# Mutating a helical minibinder against CymR

The starting design was a 64-residue, three-helix minibinder that laid its first and third helices against CymR, an HTH-type transcriptional regulator from Lipacirellulaceae. All structures here were computed, and all binding effects were predicted from them rather than measured.

Target sequence: MRVSRSMAYAIQALVQLATADSKLPIPCNLLARQGQMPERFLLQILRALVKNDLLKSIRGVDGGYILAKSADEITLLDVYEAFDRPIIPSIPPLPSLSDHARSKMSQRMNSVAGIVQRELSQTTIADLLEPKTEDSDQECLNQEAPTANPSVTGPPSCDH

Starting binder: DYFDLPRSERVKYFRDMFEEILDENGKGLSPEQYAAFEAQLSKIEKGEVDFFDAMDFMFDYFFQ

Computed backbone of the complex, before any changes:
Amino acid sequence: MRVSRSMAYAIQALVQLATADSKLPIPCNLLARQGQMPERFLLQILRALVKNDLLKSIRGVDGGYILAKSADEITLLDVYEAFDRPIIPSIPPLPSLSDHARSKMSQRMNSVAGIVQRELSQTTIADLLEPKTEDSDQECLNQEAPTANPSVTGPPSCDH
Amino acid sequence: DYFDLPRSERVKYFRDMFEEILDENGKGLSPEQYAAFEAQLSKIEKGEVDFFDAMDFMFDYFFQ
């Protein structure tokens, strides 16, 4: 199973927007350059995300894109559905299959689709963000107050 | 915007976009690859595939 290029680039762009410290819009060409994504393709992806209320487009010379809602409110299922792709597989006409066989196959496929939807809805864009850089070595040397959750995160990864 | 274009112009938009992607990545097309590209463009012209499905197919085909 592969994550589609459309979904992968959408996730990367959403993570870029969520990671930015600025409340200012980011234009498509900057997102594309930073993420090494084709600009014209990314433009269509960003427009699909706006249509599905995951991004807002800000017009004007200083315009661009911002998240339409918090990164912890945007699930991977939301991103998947922005591209109008059915999770439930379409069964083509199969005239040698009985109604019983088609019903059993359809029931199993619907069950699998439900599992996929549940799993995708459990991960948010916020879950993909790199945690804060930790100064754990200084805290450990202190031996006194672990004042924070000293953790080191590896680079953010959209492992596919 | 691709989706603002009439269907007759969408094929040129897609072709120009993907040829640019191929060129930026130093990709030449074999005869088999060219036939696959033209087949996808034909599907777009006939309304048989949407933009994102066509782009995803092309990426899978040419960049794997």

Binder residues M17, F51, F52, M55 and F59 gathered around target F41, with F52 also reaching target I45, A48 and F83. Polar contacts surrounded this patch. Binder Y13 hydrogen-bonded to target Q44, binder D56 to target S6, and binder carboxylates paired with target R40, R47 and R85. Every mutation below is in the binder, and each mutant was built on the current lead, the best design up to that point.

## 1. Y2H, E20I and F59V

Y2 rested on target Q44, E20 formed a salt bridge with target R40, and F59 lay against target R5 and F41. This mutant was predicted to bind far less tightly than the starting design, which remained the lead. It had no reliable pose, so I can only suspect that shrinking two aromatics while removing a charge took away too much.

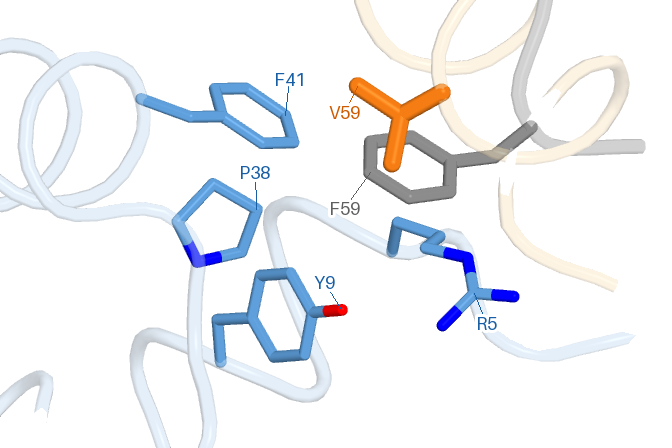
F59V beside target R5, Y9, P38 and F41, with the old side chain gray, the new one orange and target residues blue. Only one of the repeated predictions is pictured each time, with dashes for its possible hydrogen bonds; the description keeps to bonds found in a majority of the models.

## 2. D53E, M55A and D60E

Along helix 3, D53 paired with target R85, M55 touched target F41, and D60 only grazed target R2. Next to the current lead, the mutant was predicted to bind better, and all three mutations were carried forward. E60 now lay against R2 and formed a salt bridge, A55 still touched F41, and E53 largely let go of R85. Glutamate's extra methylene plausibly supplied the reach at position 60, although no mutation was tested alone.

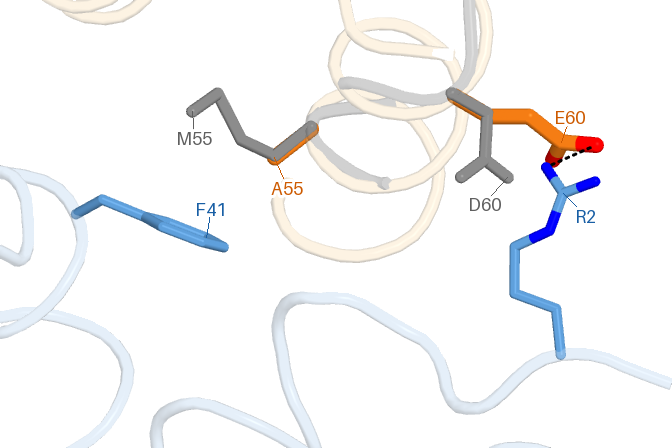
D60E and M55A with target R2 and F41.

## 3. Y2N, E20K and F52M

In the new lead, Y2 touched target Q44, E20 merely brushed target R40, and F52 sat among target F41, Q44, I45, A48 and F83. With these mutations applied, predicted binding was sharply reduced. M52 lacked the A48 contact and the backbone hydrogen bond to target R85, N2 moved to target K51, and K20 found no steady partner. Contacts changed elsewhere too, including the loss of binder F51's packing on target F41, which suggests that the whole binder had shifted.

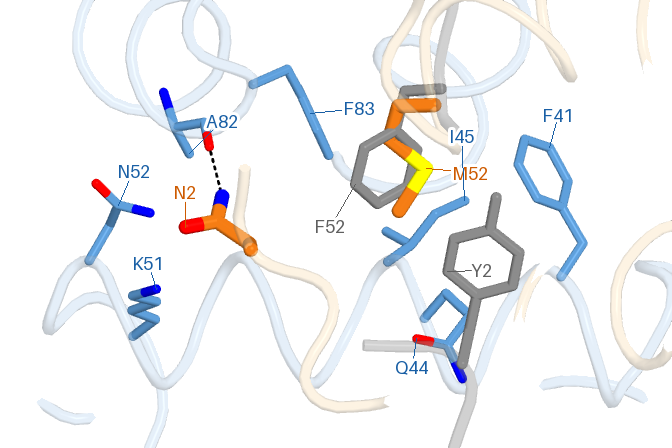
F52M and Y2N with target F41, Q44, I45, K51 and F83.

## 4. Y13L, E53Q and E60P

Y13, on helix 1, leaned on target R40 and hydrogen-bonded to target Q44. E53 skimmed target R85, and E60 paired with target R2. My read of the prediction was a large loss in affinity. No dependable pose emerged, but leucine cannot make tyrosine's side-chain hydrogen bond, and proline probably disturbed helix 3.

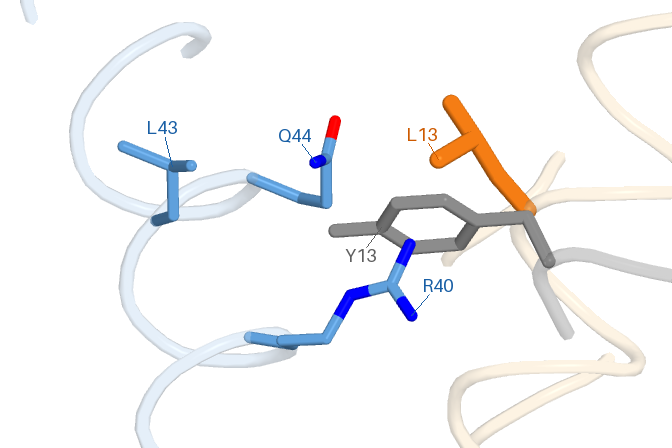
Y13L with target R40, L43 and Q44.

## 5. E53D, A55M and D56N

Two mutations restored starting residues, near target R85 and F41 respectively. The third replaced D56, which hydrogen-bonded to target S6 and formed a salt bridge with R85. Against the current lead, this mutant lost on predicted binding. N56 kept the S6 bonds but not the salt bridge, and binder F52 lost its backbone bond to R85. D53 regained its own pairing with R85, apparently without compensating. The charge at 56 may matter, though the reversions confound that reading.

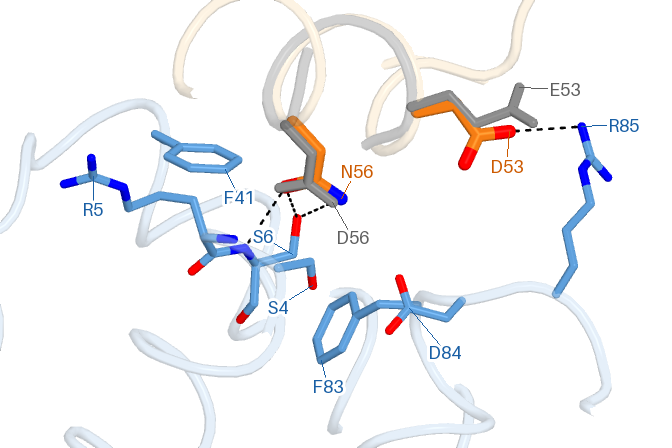
D56N and E53D with target S4, R5, S6 and R85.

## 6. D4E, F52M and Q64T

D4 and Q64 lay in the terminal loops without steady target contacts, while F52 occupied the hydrophobic patch. In the model, this mutant behaved as a severely compromised binder. M52 retained target Q44, I45 and F83 but lost F41 and A48. E4 stayed free and T64 hardly reached target R2, so I suspect position 52, where a flexible thioether would cover less of the patch than a flat ring.

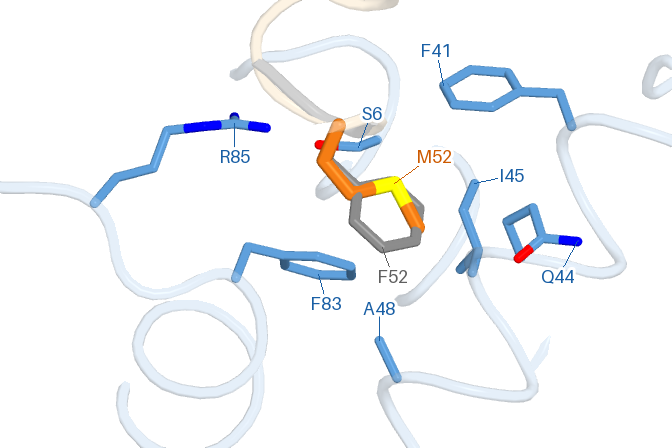
F52M with target F41, I45, A48 and F83, the old binder laid onto the new pose.

## 7. M17F, E53S and A55Q

M17 lay across target R40 and F41, A55 also met F41, and E53 was at the edge of target R85. The mutant was predicted to bind much less tightly than the current lead, and could not be placed with confidence. A rigid ring at 17 and a polar amide at 55 may have fitted poorly around F41.

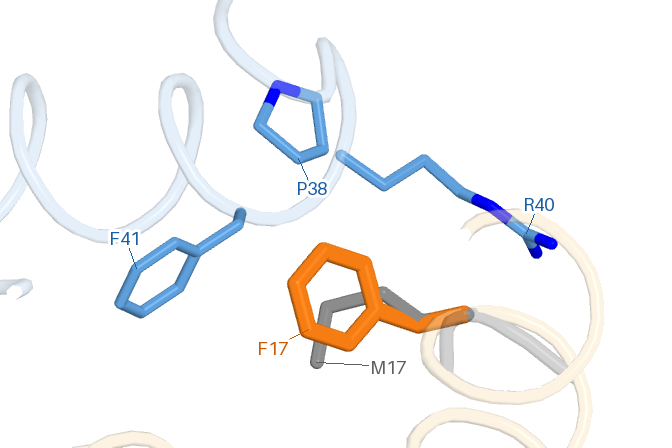
M17F with target P38, R40 and F41, the mutant laid onto the earlier design's pose.

## 8. F52Y, A55F and F63L

On helix 3, F52 filled the hydrophobic patch, A55 touched target F41, and F63 brushed target R5. Next to the current lead, modelled binding was far worse. Y52 hydrogen-bonded to the backbone of target Q44 but left target I45 and A48. F55 met R5 and F41, and L63 had no stable contact. Binder D56 also lost its bonds to target S6, and binder F59 came off F41. The added hydroxyl, the bulk at 55, or both probably displaced the helix.

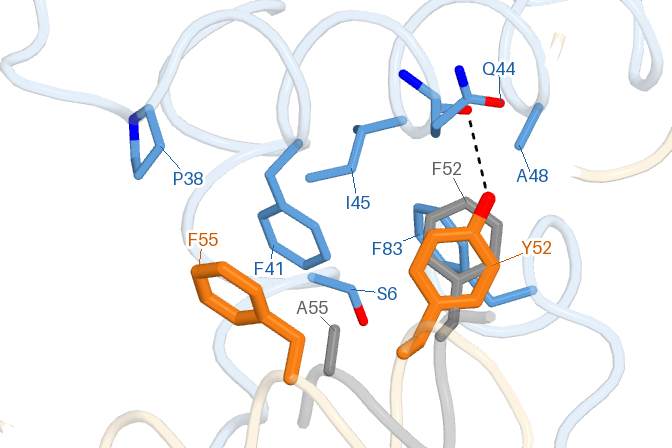
F52Y and A55F with target S6, F41, Q44, I45, A48 and F83.

## 9. Y2W, E60Q and F63V

Y2 sat against target Q44, E60 held the salt bridge to target R2, and F63 lightly touched target R5. With these mutations, binding was expected to weaken. W2 stayed on Q44 and added a backbone hydrogen bond, while V63 lost touch with the target. Q60 still lay against R2 but had no charge to pair with it, which fits a useful role for that salt bridge without proving one.

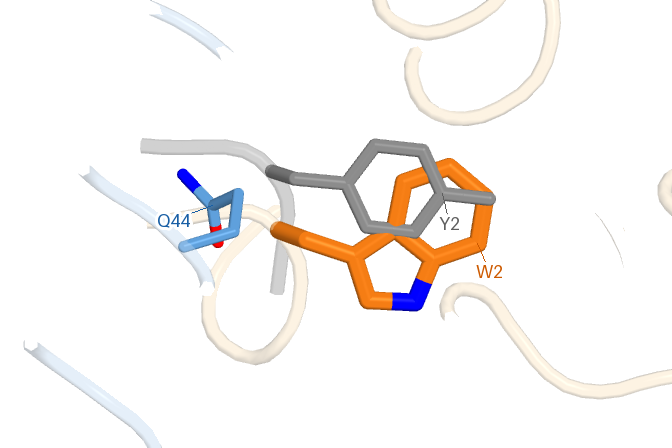
Y2W with target Q44.

## 10. F3N, E53D and F59W

F3 and E53 made only marginal contact with target Q44 and R85, whereas F59 lay on target R5 and F41. I read the prediction as no real difference in affinity, and the lead was kept. W59 held both partners and added target P38, and D53 paired with R85. However, N3 made no steady contact, binder Y2 left Q44, and binder D56 lost its bond to the backbone of target S6. A larger aromatic seemed acceptable at 59, with gains and losses perhaps cancelling.

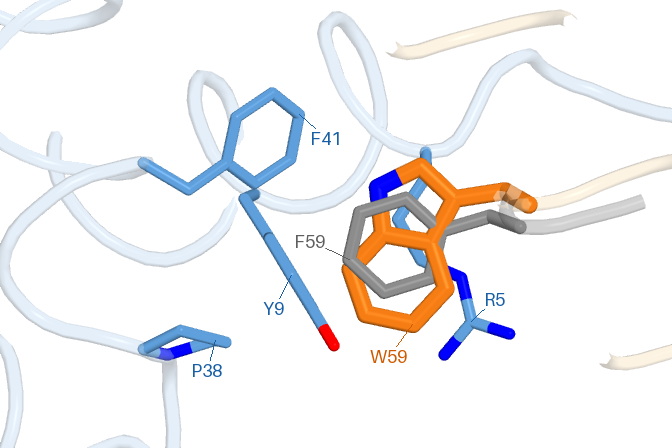
F59W with target R5, Y9, P38 and F41.

## 11. D1M, Y13D and D50P

D1 formed a salt bridge with target R47, Y13 spanned target R40 and Q44, and D50, in the loop before helix 3, grazed target F83. Against the current lead, the mutant lost heavily on computed binding. M1 scarcely reached R47, P50 met target D84, and D13 paired with R40. That new salt bridge probably could not replace tyrosine's packing and its bond to Q44. Binder Y2 also left Q44, and binder F52 lost its backbone bond to target R85.

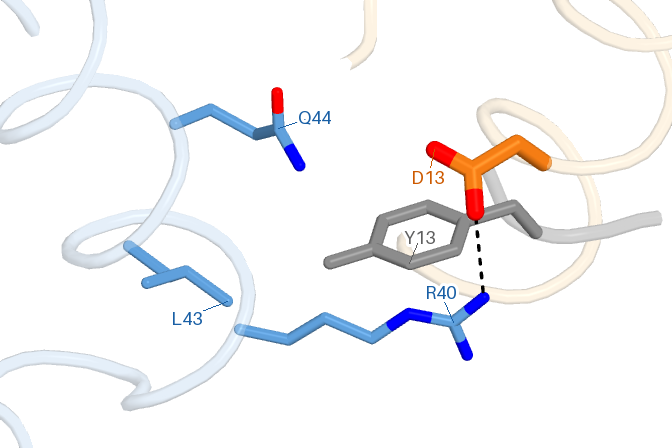
Y13D with target R40, L43 and Q44.

## 12. Y2T, D16Y and F59D

Y2 contacted target Q44, D16 on helix 1 brushed target R40, and F59 covered target R5 and F41. This mutant was modelled as a much poorer binder, with no trustworthy pose. Aspartate might look a natural partner for R5, but it offers F41 almost no nonpolar surface, which may account for part of the loss.

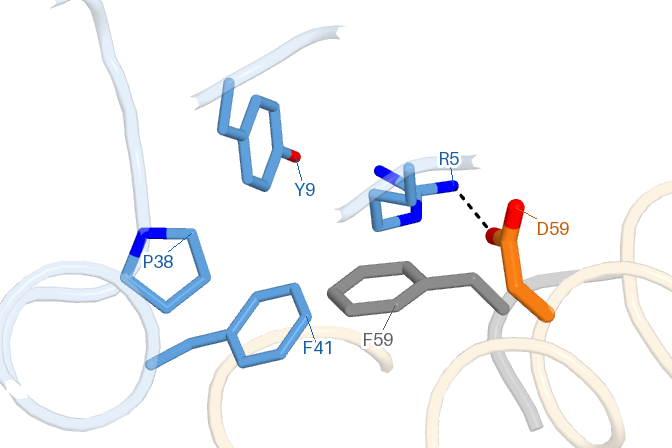
F59D with target R5, Y9, P38 and F41.

## 13. F3W, D16I and F59Y

F3 and D16 had glancing contacts with target Q44 and R40, and F59 rested on target R5 and F41. The mutant was predicted to bind about as tightly as the current lead and was not adopted. Y59 preserved both contacts, I16 settled against R40, and W3 remained peripheral. As with tryptophan, keeping a ring at 59 appeared to preserve the packing.

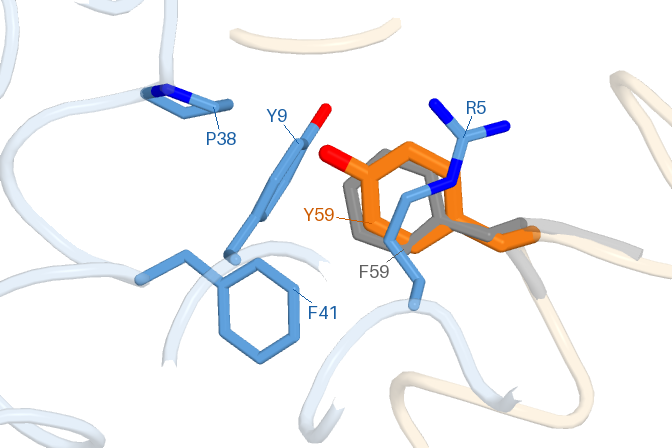
F59Y with target R5, Y9, P38 and F41.

## 14. L22F, A36I and Q64N

L22 on helix 1, A36 on helix 2 and Q64 at the C-terminus all lacked steady contact with the target. Next to the current lead, this mutant was predicted to bind better, and its three mutations were carried forward. F22 and I36 remained off the interface, and N64 only skimmed target R2 and R5, so the contacts do not explain the gain. Larger hydrophobic residues might have firmed up the bundle, but that is conjecture.

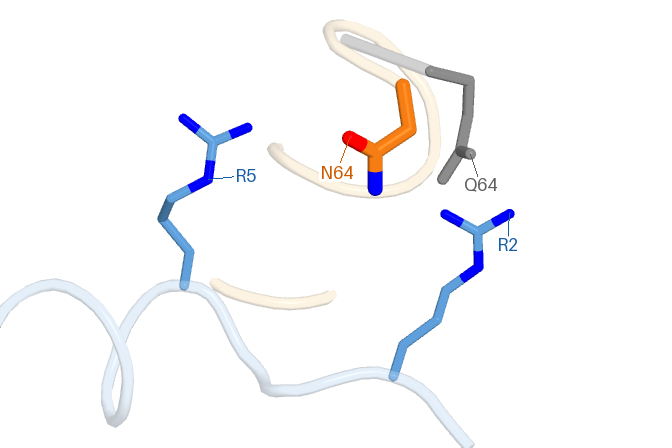
Q64N with target R2 and R5.

## 15. E53R, D56Q and F59A

In this lead, E53 brushed target R85, D56 engaged target S6 and R85, and F59 lay on target R5 and F41. With the mutations applied, expected binding fell steeply, and no convincing pose was found. Trading two acids for an arginine and an amide near R85 probably spoiled the charge match, while alanine left little to pack at 59.

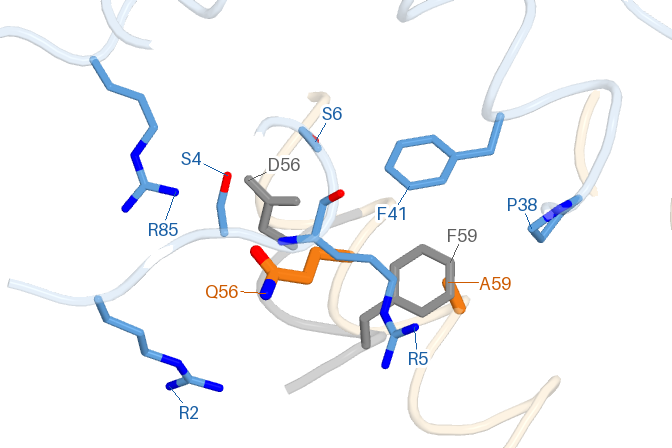
D56Q and F59A with target R5, S6, F41 and R85.

## 16. E53S, D56G and F59M

The same residues changed again: E53 near target R85, D56 on target S6 and R85, and F59 on target R5 and F41. My reading was a large drop in predicted affinity. M59 kept its packing and added target P38, but S53 had no steady partner and G56 only grazed R5 and F41. The missing polar contacts at 56 seem the likeliest cause, and glycine may also have loosened the helix.

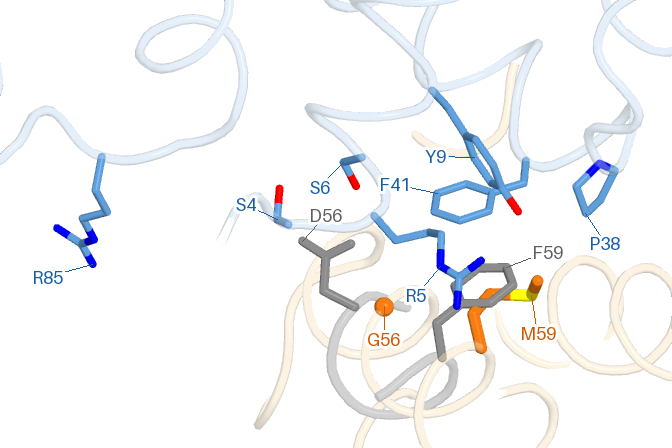
F59M and D56G with target R5, S6, P38, F41 and R85.

## 17. Y2F, Y13D and F63E

Y2 touched target Q44, and F63 skimmed target R5. Y13 lay along target R40, hydrogen-bonding to its backbone and to Q44. Against the current lead, this mutant lost by a wide margin on predicted binding. E63 gained a salt bridge with R5, but F2 hardly reached Q44 and D13 made no lasting contact. As in mutant 11, a new ion pair apparently could not make up for removing Y13.

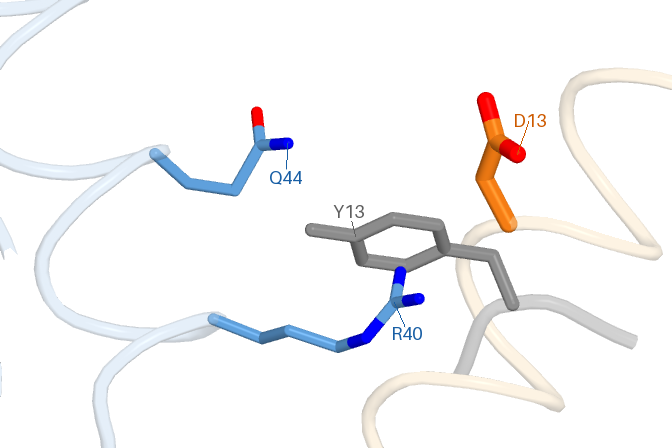
Y13D with target R40 and Q44.

## The final design and what CymR wants from a binder

Mutant 14 was the best overall, carrying L22F, A36I, D53E, M55A, D60E and Q64N. It was predicted to bind far better than the starting design, with a confidently modelled interface.

Final binder: DYFDLPRSERVKYFRDMFEEIFDENGKGLSPEQYAIFEAQLSKIEKGEVDFFEAADFMFEYFFN

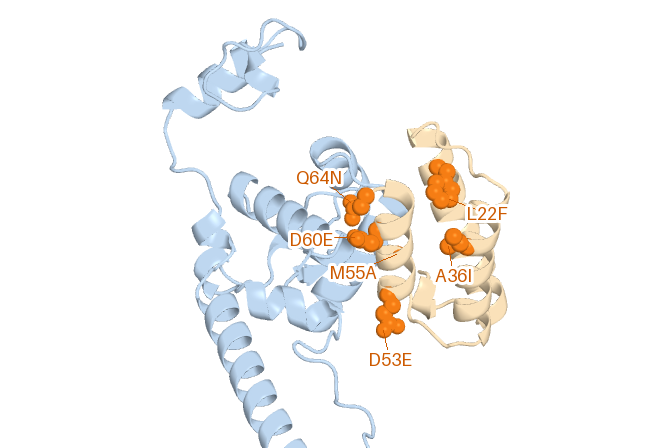
The final complex, with the target pale blue, the binder pale orange and side chains that differ from the start as orange spheres.

Because mutations always came in threes, preferences at single positions are inferences. The predictions favor a hydrophobic collar around target F41, made of binder M17, F51, F52, A55 and F59, with binder I21 on target P38. Position 52 appears to need phenylalanine, since every mutant with methionine or tyrosine there fared far worse. Position 59 accepted other aromatics, whereas nonaromatic residues appeared only in much poorer mutants. Alanine was enough at 55.

Around that core, the predictions favor Y13 against target R40 and Q44, Y2 on target Q44, and acids facing the target's arginines: E20 for R40, E60 for R2, and D56 for R85 as well as S6. They also support keeping F22, I36 and N64 as a set. They argue against proline or glycine at the contact positions of helix 3, against neutralizing 56 or 60, and against giving up a well-seated aromatic for an extra salt bridge.